The target is a YARHG domain-containing protein from a Gammaproteobacteria bacterium, or possibly one domain of it. Its site spans helices bearing hydrophobic and charged side chains, together with an adjoining loop.

Target sequence: MNIPISVSECEQIGRFHYLLASGHYNGDGQMTAVEKKEFFIDARHWFERAYVYGGSDFSRRYTKICEEHIAELNKKCRPAPALYAVQTNA

Starting nanobody sequence: QVQLVESGGGLVQAGGSLRLSCAASGYTGSIYLFGWFRQAPGKEREGVAAMRLGSGRTLYADSVKGRFTISRDKGKNTVYLQMDSLKPEDTATYYCAALAETLGGQPTVHWGQGTQVTVSS

Predicted complex (target, then binder):
């Protein structure tokens, strides 16, 4: 039997990822921003599920907060540039 | 249900070292991710270190990078935080948390009760 995941469980998983993403991490610019973005994407996923399943205002707000962080980090995360694109004779 | 028990906290002088342990028990599925967090009085809980168990990839907060090391004992589902060169600002309650999956494939998060670390000058 596949037991449905509760709103509370979705929120706890979201909070876990959010707390990790919210830390200040030092690394090369692309690696650190990519790691932080991955955690915010996972947090957003679980908060969104909690909102969709149960209408949680907390989870709706944190879905939006995660989206804002992801958008900001997208400005900092550049794809691995050029190695694949260079093979097309730039 | 998964139970996480932290140990290894205590009082230590600045410059000293402690090793925290987080022992996981009572689970029947797989644990994907361990995280160490801390909360000082009057402050919000913050991430300190994390490890993805599949890849072994680790992540450290800027404030502890180079001083703290997360590691794992694969045979015991125990995660460690080696804390070296401790500073008074590292004083906090330290928590471990785990993202796990039940045998039915349902993800769950579990938090430990916390262990106190106090760093005196």
């Amino acid at each position: 039997m596949n037991i449905p995941i509760s709103v509370s469980e979705c929120e706890q998983i979201g909070r876990f990822h959010y707390l990790l993403a919210s830390g200040h991490y030092n690394g090369d610019g692309q690696m650190t921003a990519v790691e932080k973005k991955e955690f915010f994407i996972d947090a957003r996923h679980w908060f969104e599920r909690a909102y969709v399943y149960g209408g949680s205002d907390f989870s709706r707000r944190y879905t939006k907060i995660c989206e804002e962080h992801i958008a900001e980090l997208n400005k900092k995360c550049r794809p691995a540039p050029a190695l694949y694109a260079v093979q097309t004779n730039a | 249900q998964v139970q996480l028990v932290e140990s290894g906290g205590g009082l230590v002088q600045a410059g000293g070292s402690l090793r925290l342990s987080c022992a996981a028990s009572g689970y029947t599925g797989s644990i994907y991710l361990f995280g160490w967090f801390r909360q000082a009085p009057g402050k919000e809980r913050e991430g300190v270190a994390a490890m993805r168990l599949g890849s072994g990839r680790t992540l450290y907060a800027d404030s502890v990078k180079g001083r703290f090391t997360i590691s794992r004992d694969k045979g015991k589902n125990t995660v460690y935080l080696q804390m070296d060169s401790l500073k008074p600002e590292d004083t906090a309650t330290y928590y471990c948390a785990a993202l796990a999956e039940t045998l039915g494939g349902q993800p769950t998060v579990h938090w430990g009760q916390g262990t106190q670390v106090t760093v005196s000058s």

All structures and outcomes come from computation, not experiment. Residues are numbered sequentially along each chain, without an antibody numbering scheme, and belong to the binder unless assigned to the target. Each design is built on and compared with the reference, the best design so far, initially the starting nanobody.

Leu33 to Phe in CDR1, with Arg57 to Lys and Leu59 to Tyr in CDR2: predicted binding holds steady. Phe33 keeps target Phe16 and adds target Leu20 and Phe39, while Lys57 preserves the salt bridge to target Glu35. Tyr59 trades target Glu35 and Phe39 for Met31, so gains and losses may cancel.

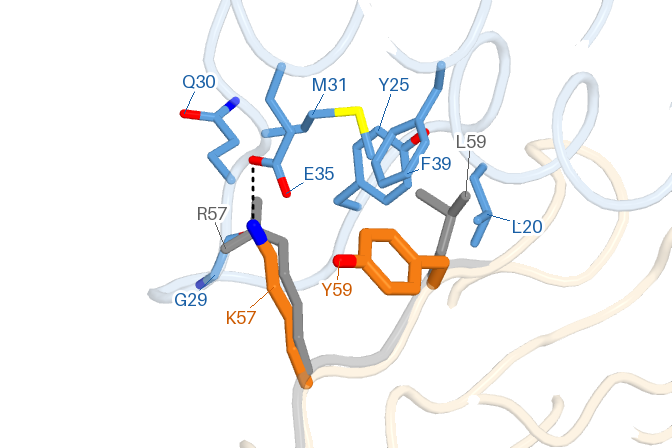
Leu59 to Tyr and Arg57 to Lys near target Tyr25, Met31 and Glu35, with old side chains gray, new ones orange and target residues blue. Each close-up shows one of several predicted models, with close polar atoms joined by dashes; only those that persist from model to model count as bonds in the text.

With Ala50 to Gly, Arg52 to Ile and Arg57 to Tyr, all in CDR2, computed binding comes out weaker. No reliable bound structure emerges. In the reference, Ala50 touches target Leu20 and the arginines pair with target Asp42 and Glu35, so lost charge pairing is a plausible cause.

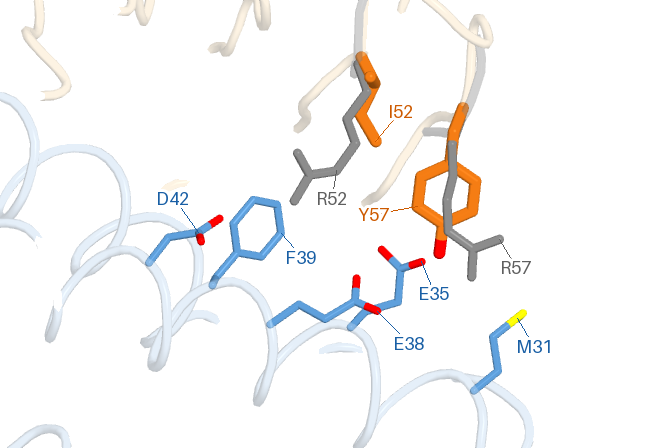
Arg57 to Tyr and Arg52 to Ile near target Glu35 and Asp42.

With Arg57 to Lys installed alone, the nanobody is predicted to be an equivalent binder. Lysine, like arginine, lies against target Glu35 and forms a salt bridge, suggesting that either cation serves here.

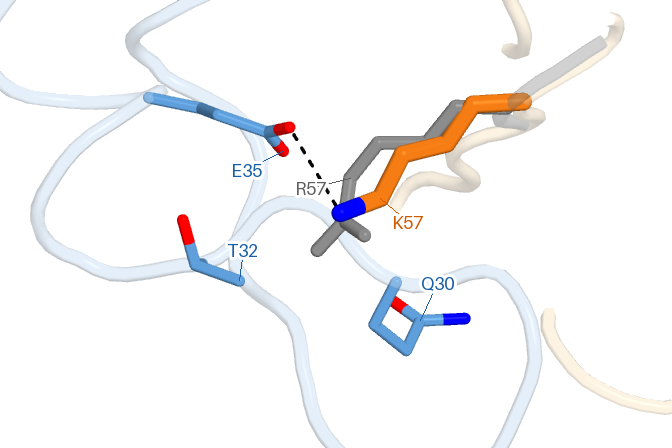
Arg57 to Lys beside target Glu35.

For Arg52 to Phe, Leu59 to Ala and, in CDR3, Leu99 to Asn, predicted binding is down. The complex cannot be modelled with confidence. The substitutions remove the charge facing target Asp42 and the leucines that cover target Tyr25, Phe39, Ile13 and Phe16, and any of these losses could matter.

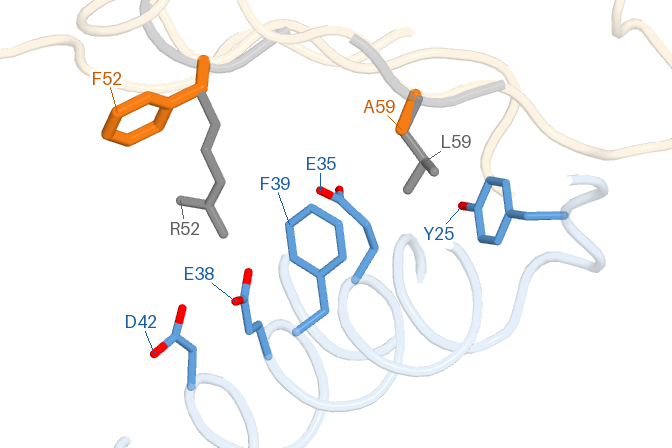
Leu59 to Ala and Arg52 to Phe near target Tyr25, Phe39 and Asp42.

Under Arg52 to Ile alone, modelled binding is worse. The binder's placement is again uncertain, but this substitution suffices for a loss, probably because isoleucine cannot replace the salt bridge to target Asp42.

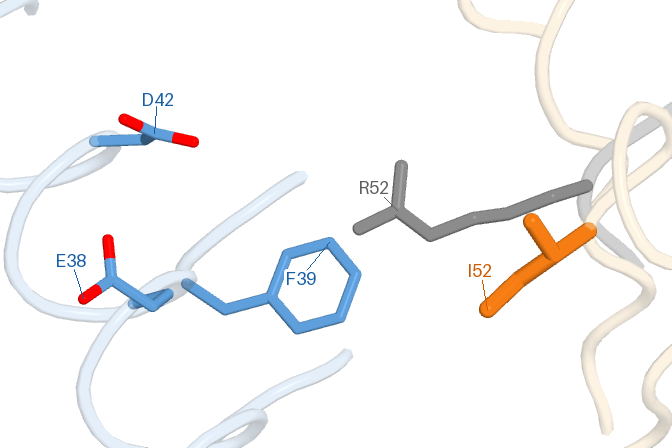
Arg52 to Ile near target Glu38, Phe39 and Asp42.

Leu33 to Met, Gly54 to Arg in CDR2 and Leu99 to Phe: predicted binding improves greatly, and this design becomes the reference. The binder shifts, and flexible Met33 reaches beyond target Phe16 to His17, Leu20 and Phe39. Phe99 retains target Ile13 and Phe16 and adds His17, to which binder Tyr32 now hydrogen-bonds. Arg54 has no stable contact, so fuller hydrophobic packing is the likelier explanation, although no substitution is isolated.

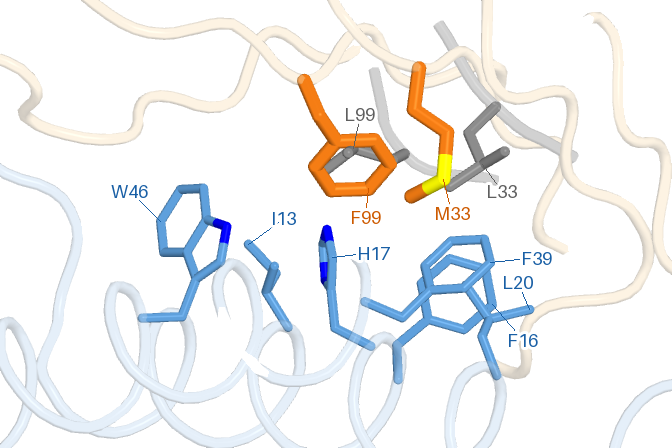
Leu33 to Met and Leu99 to Phe near target Ile13, Phe16, His17 and Leu20.

With Tyr32 to Ser in CDR1, Leu59 to Phe and Thr108 to Met in CDR3, computed binding comes out about equal to the reference. Ser32 gives up target His17 and Asp42, Phe59 exchanges target Tyr25 for Gly27 and Met31, and Met108 stays peripheral. New backbone hydrogen bonding between Thr58 and target Asp28 may offset the losses.

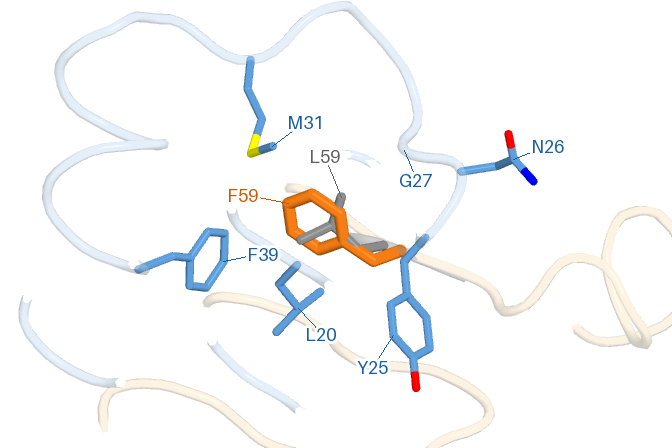
Leu59 to Phe among target Leu20, Tyr25, Met31 and Phe39.

With Arg57 to His and the CDR3 substitutions Phe99 to Tyr and Gly105 to Ala installed, the nanobody is predicted to be a far inferior binder. His57 loses the salt bridge to target Glu35 and hydrogen bonds to the target loop backbone. The binder shifts, and Tyr99 keeps only target Ile13, perhaps because its hydroxyl fits poorly. Position 105 has little contact to lose.

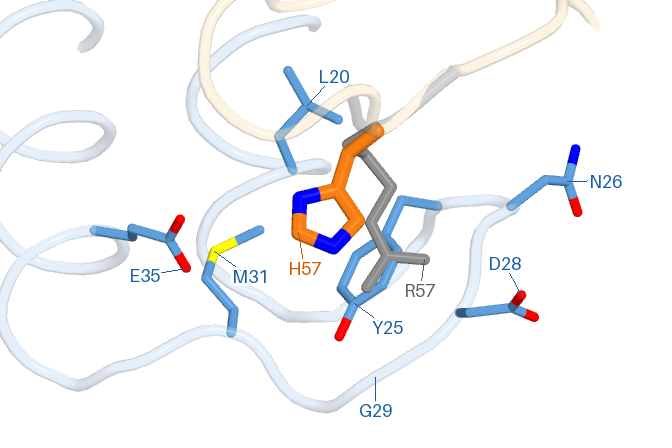
Arg57 to His near target Tyr25, Asp28, Met31 and Glu35.

For Ser55 to Thr, Arg57 to Tyr and Leu59 to Gly, all in CDR2, predicted binding is sharply down. Thr55 gains a hydrogen bond to target Glu35, but Tyr57 cannot form the salt bridge there. Gly59 also has no side chain to cover target Leu20, Tyr25 and Phe39, and these losses apparently dominate.

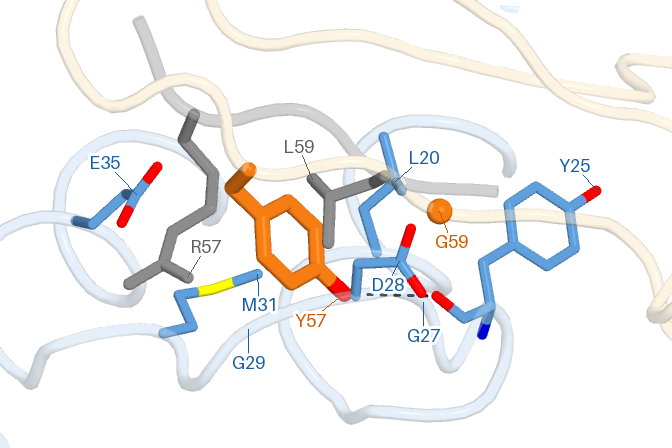
Arg57 to Tyr and Leu59 to Gly near target Leu20, Tyr25 and Glu35.

Under Tyr32 to Phe, Glu101 to Lys in CDR3 and Gly105 to Leu, modelled binding is essentially unaffected. Lys101 turns a marginal position into a salt bridge with target Asp42, while Phe32, lacking the hydroxyl, loses the hydrogen bond to target His17. The two effects may balance, and Leu105 finds no lasting partner.

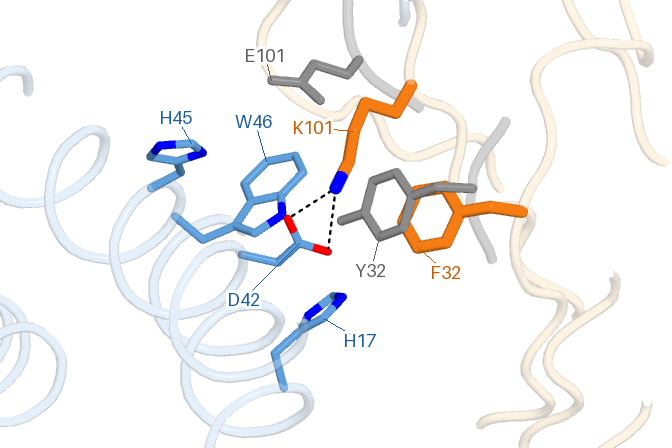
Tyr32 to Phe and Glu101 to Lys near target His17 and Asp42.

Ser55 to Phe: predicted binding holds steady. Serine only grazes target Glu35, whereas the ring rests against target Val34, Glu35 and Glu38. Covering this largely acidic surface with a nonpolar group seems to bring little benefit.

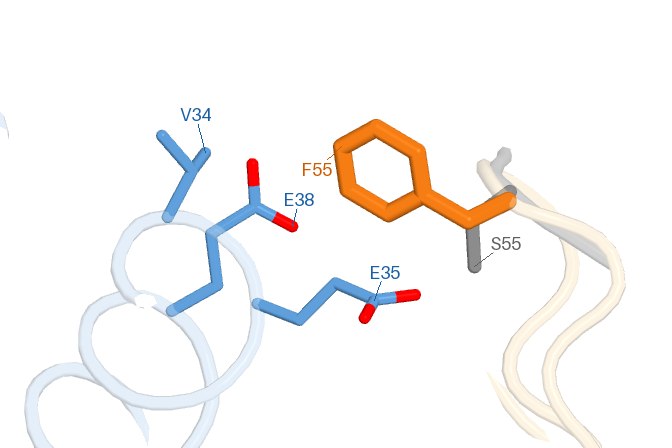
Ser55 to Phe beside target Val34, Glu35 and Glu38.

With Ala50 to Thr, Arg52 to Leu and Phe99 to Gly, computed binding comes out much weaker. There is no dependable model of the complex. Likely causes are removal of the Arg52 salt bridges to target Glu38 and Asp42 and of the ring that covers target Ile13, Phe16 and His17.

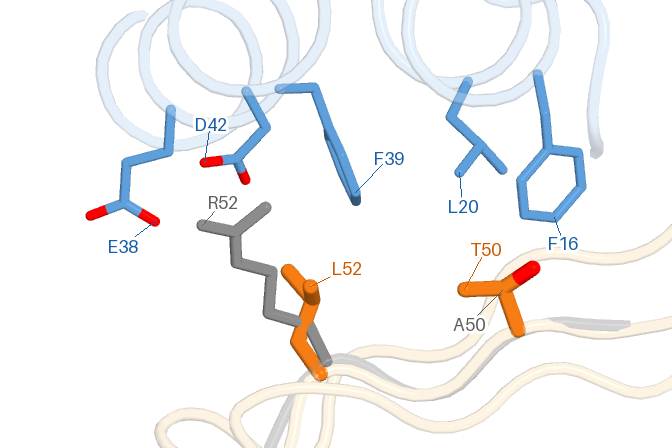
Arg52 to Leu and Ala50 to Thr near target Phe16, Leu20, Glu38 and Asp42.

With Tyr32 to Asp, Glu101 to Arg and, in CDR3, Pro107 to Ser installed, the nanobody is expected to be an equivalent binder. Arg101 pairs with target Asp42, but Asp32 loses the tyrosine's contacts. Ser107 keeps target Trp46 and Arg49 while releasing His45. Again, a new salt bridge may compensate for losses nearby.

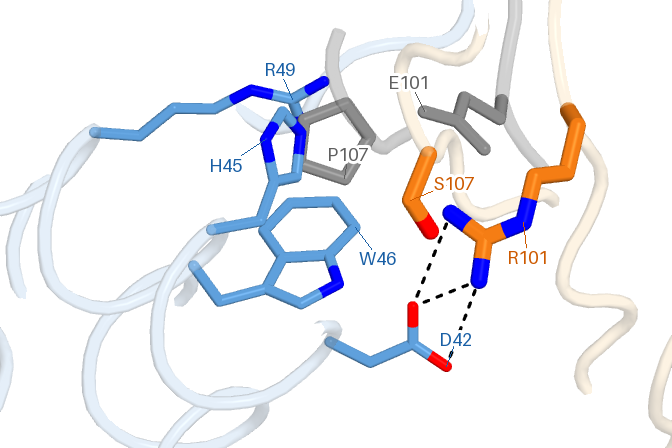
Pro107 to Ser and Glu101 to Arg near target Asp42, His45 and Trp46.

For Phe99 to Asn alone, predicted binding is far down. The smaller, polar side chain retains target Phe16 but loses Ile13 and His17. The binder shifts, and its Tyr32 and Met33 also leave target His17, suggesting that the ring helps seat neighbouring residues.

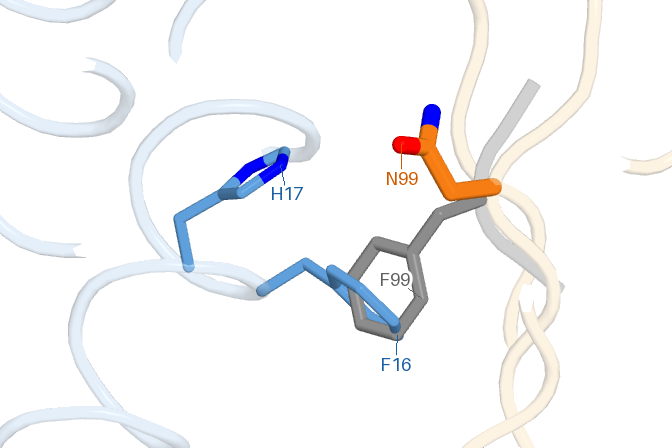
Phe99 to Asn beside target Phe16 and His17.

Under Pro107 to Tyr, modelled binding is better, and the substitution joins the reference. Tyrosine preserves the packing against target His45 and Trp46 and the backbone hydrogen bond to target Arg49. It also lies against target Asp42 and hydrogen-bonds to it, which appears to outweigh the loss of the Arg52 salt bridge to target Glu38.

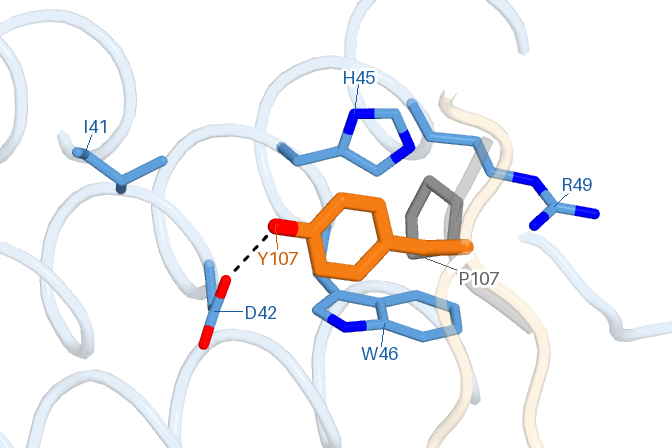
Pro107 to Tyr near target Asp42, His45, Trp46 and Arg49.

Arg57 to Pro, with Val109 to Thr and His110 to Ile in CDR3: predicted binding deteriorates greatly. Proline forfeits the salt bridge to target Glu35, packing against target Met31 and hydrogen bonds to the backbone of target Asp28, Gly29 and Gln30. Thr109 loses target Trp46 and Ile110 loses target Asn2, so the cost may be shared.

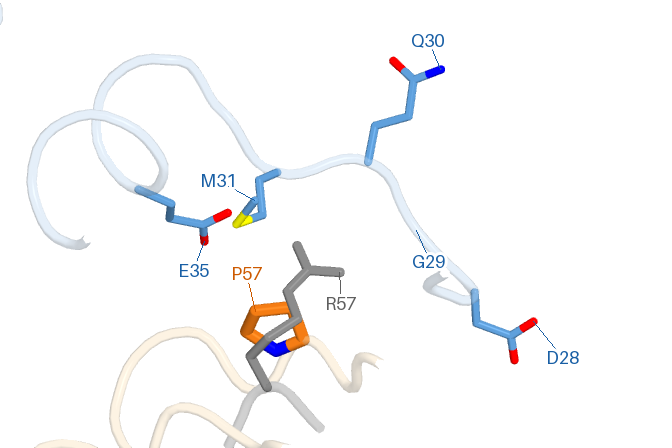
Arg57 to Pro near target Asp28, Gly29, Gln30 and Glu35.

With Tyr32 to Val, Ala50 to Gly and Ser55 to Glu, computed binding comes out much weaker. The binder cannot be placed reliably, leaving the cause open. Valine cannot reproduce the Tyr32 hydrogen bonds to target His17 and Trp46, glycine removes a methyl group from against target Phe16 and Leu20, and Glu55 may repel target Glu35.

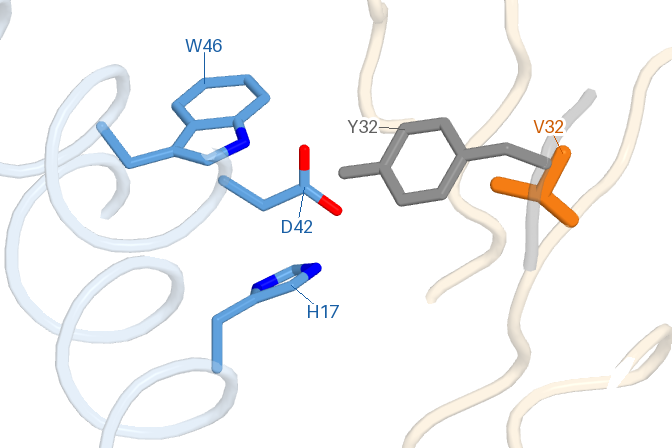
Tyr32 to Val near target His17, Asp42 and Trp46.

With Arg52 to Trp, Tyr107 to Gln and Val109 to Trp installed, the nanobody is predicted to be a far inferior binder. No trustworthy arrangement is found. The arginine and tyrosine that engage target Asp42 are gone, and tryptophan may be too bulky for the place Val109 occupies beside target Ile13 and Trp46.

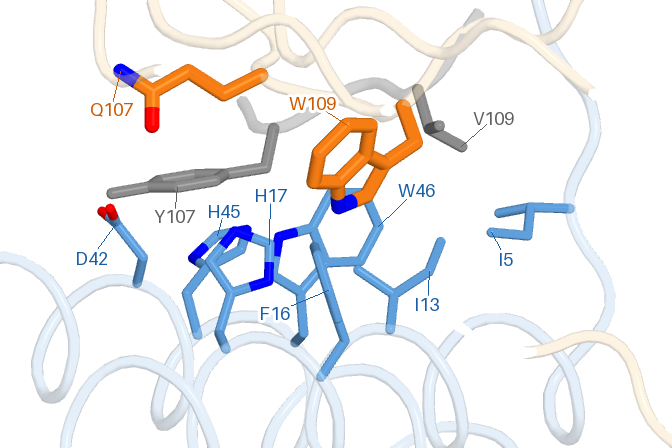
Tyr107 to Gln and Val109 to Trp near target Ile13, Asp42 and Trp46.

For Ser55 to Thr, Glu101 to Arg and Thr108 to Asn, predicted binding is up, and all three are kept. Glu101 has no stable contact, whereas Arg101 forms a salt bridge with target Asp42, this time with binder Tyr32 retained. Thr55 and Asn108 remain marginal, so the bridge is the likeliest contributor, though it is not tested alone.

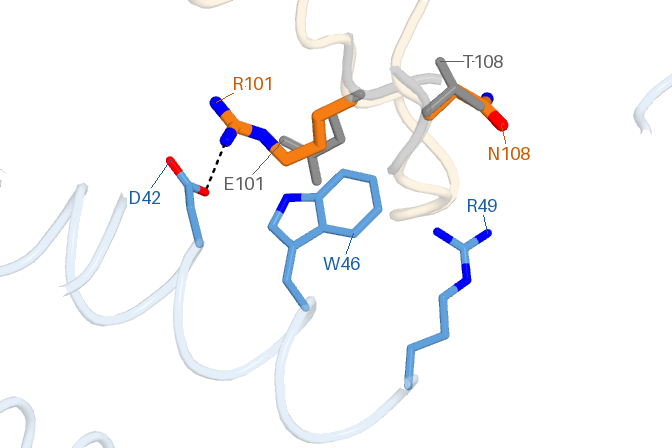
Glu101 to Arg and Thr108 to Asn near target Asp42, Trp46 and Arg49.

This last design is the best overall, with a confidently modelled interface and far better predicted binding than the start. It carries Leu33 to Met, Gly54 to Arg, Ser55 to Thr, Leu99 to Phe, Glu101 to Arg, Pro107 to Tyr and Thr108 to Asn.

Final sequence: QVQLVESGGGLVQAGGSLRLSCAASGYTGSIYMFGWFRQAPGKEREGVAAMRLRTGRTLYADSVKGRFTISRDKGKNTVYLQMDSLKPEDTATYYCAAFARTLGGQYNVHWGQGTQVTVSS

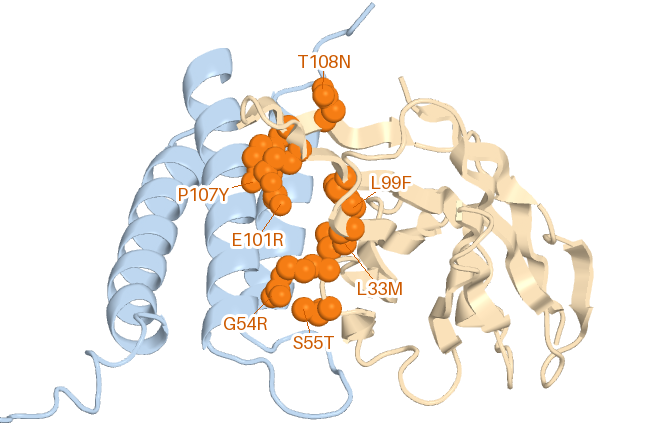
The final complex, with the target pale blue, the binder pale orange and side chains that differ from the start as orange spheres.

The predictions favor hydrophobic cover for target Ile13, Phe16, His17, Leu20 and Phe39, supplied by binder Phe99 and Met33 with Ala50, Leu59 and Val109. Around this core they favor cations facing the target's acidic helix: Arg52 and probably Arg101 at target Asp42, and Arg57 at target Glu35 and the adjoining loop, although lysine serves equally at 57 in the starting design. Arg54 also pairs with target Glu38 in the final model. Position 107 benefits from tyrosine, which combines packing with a hydrogen bond, while framework residues including Tyr60 and Asp62 hold target Asn26.

The predictions argue against hydrophobic replacements for Arg52 and a small polar residue at 99. Designs that lose the positive charge at 57, or shrink 50 or 59, also fare poorly, though always alongside other substitutions. Extra bulk at the periphery, such as phenylalanine at 55, brings no predicted gain.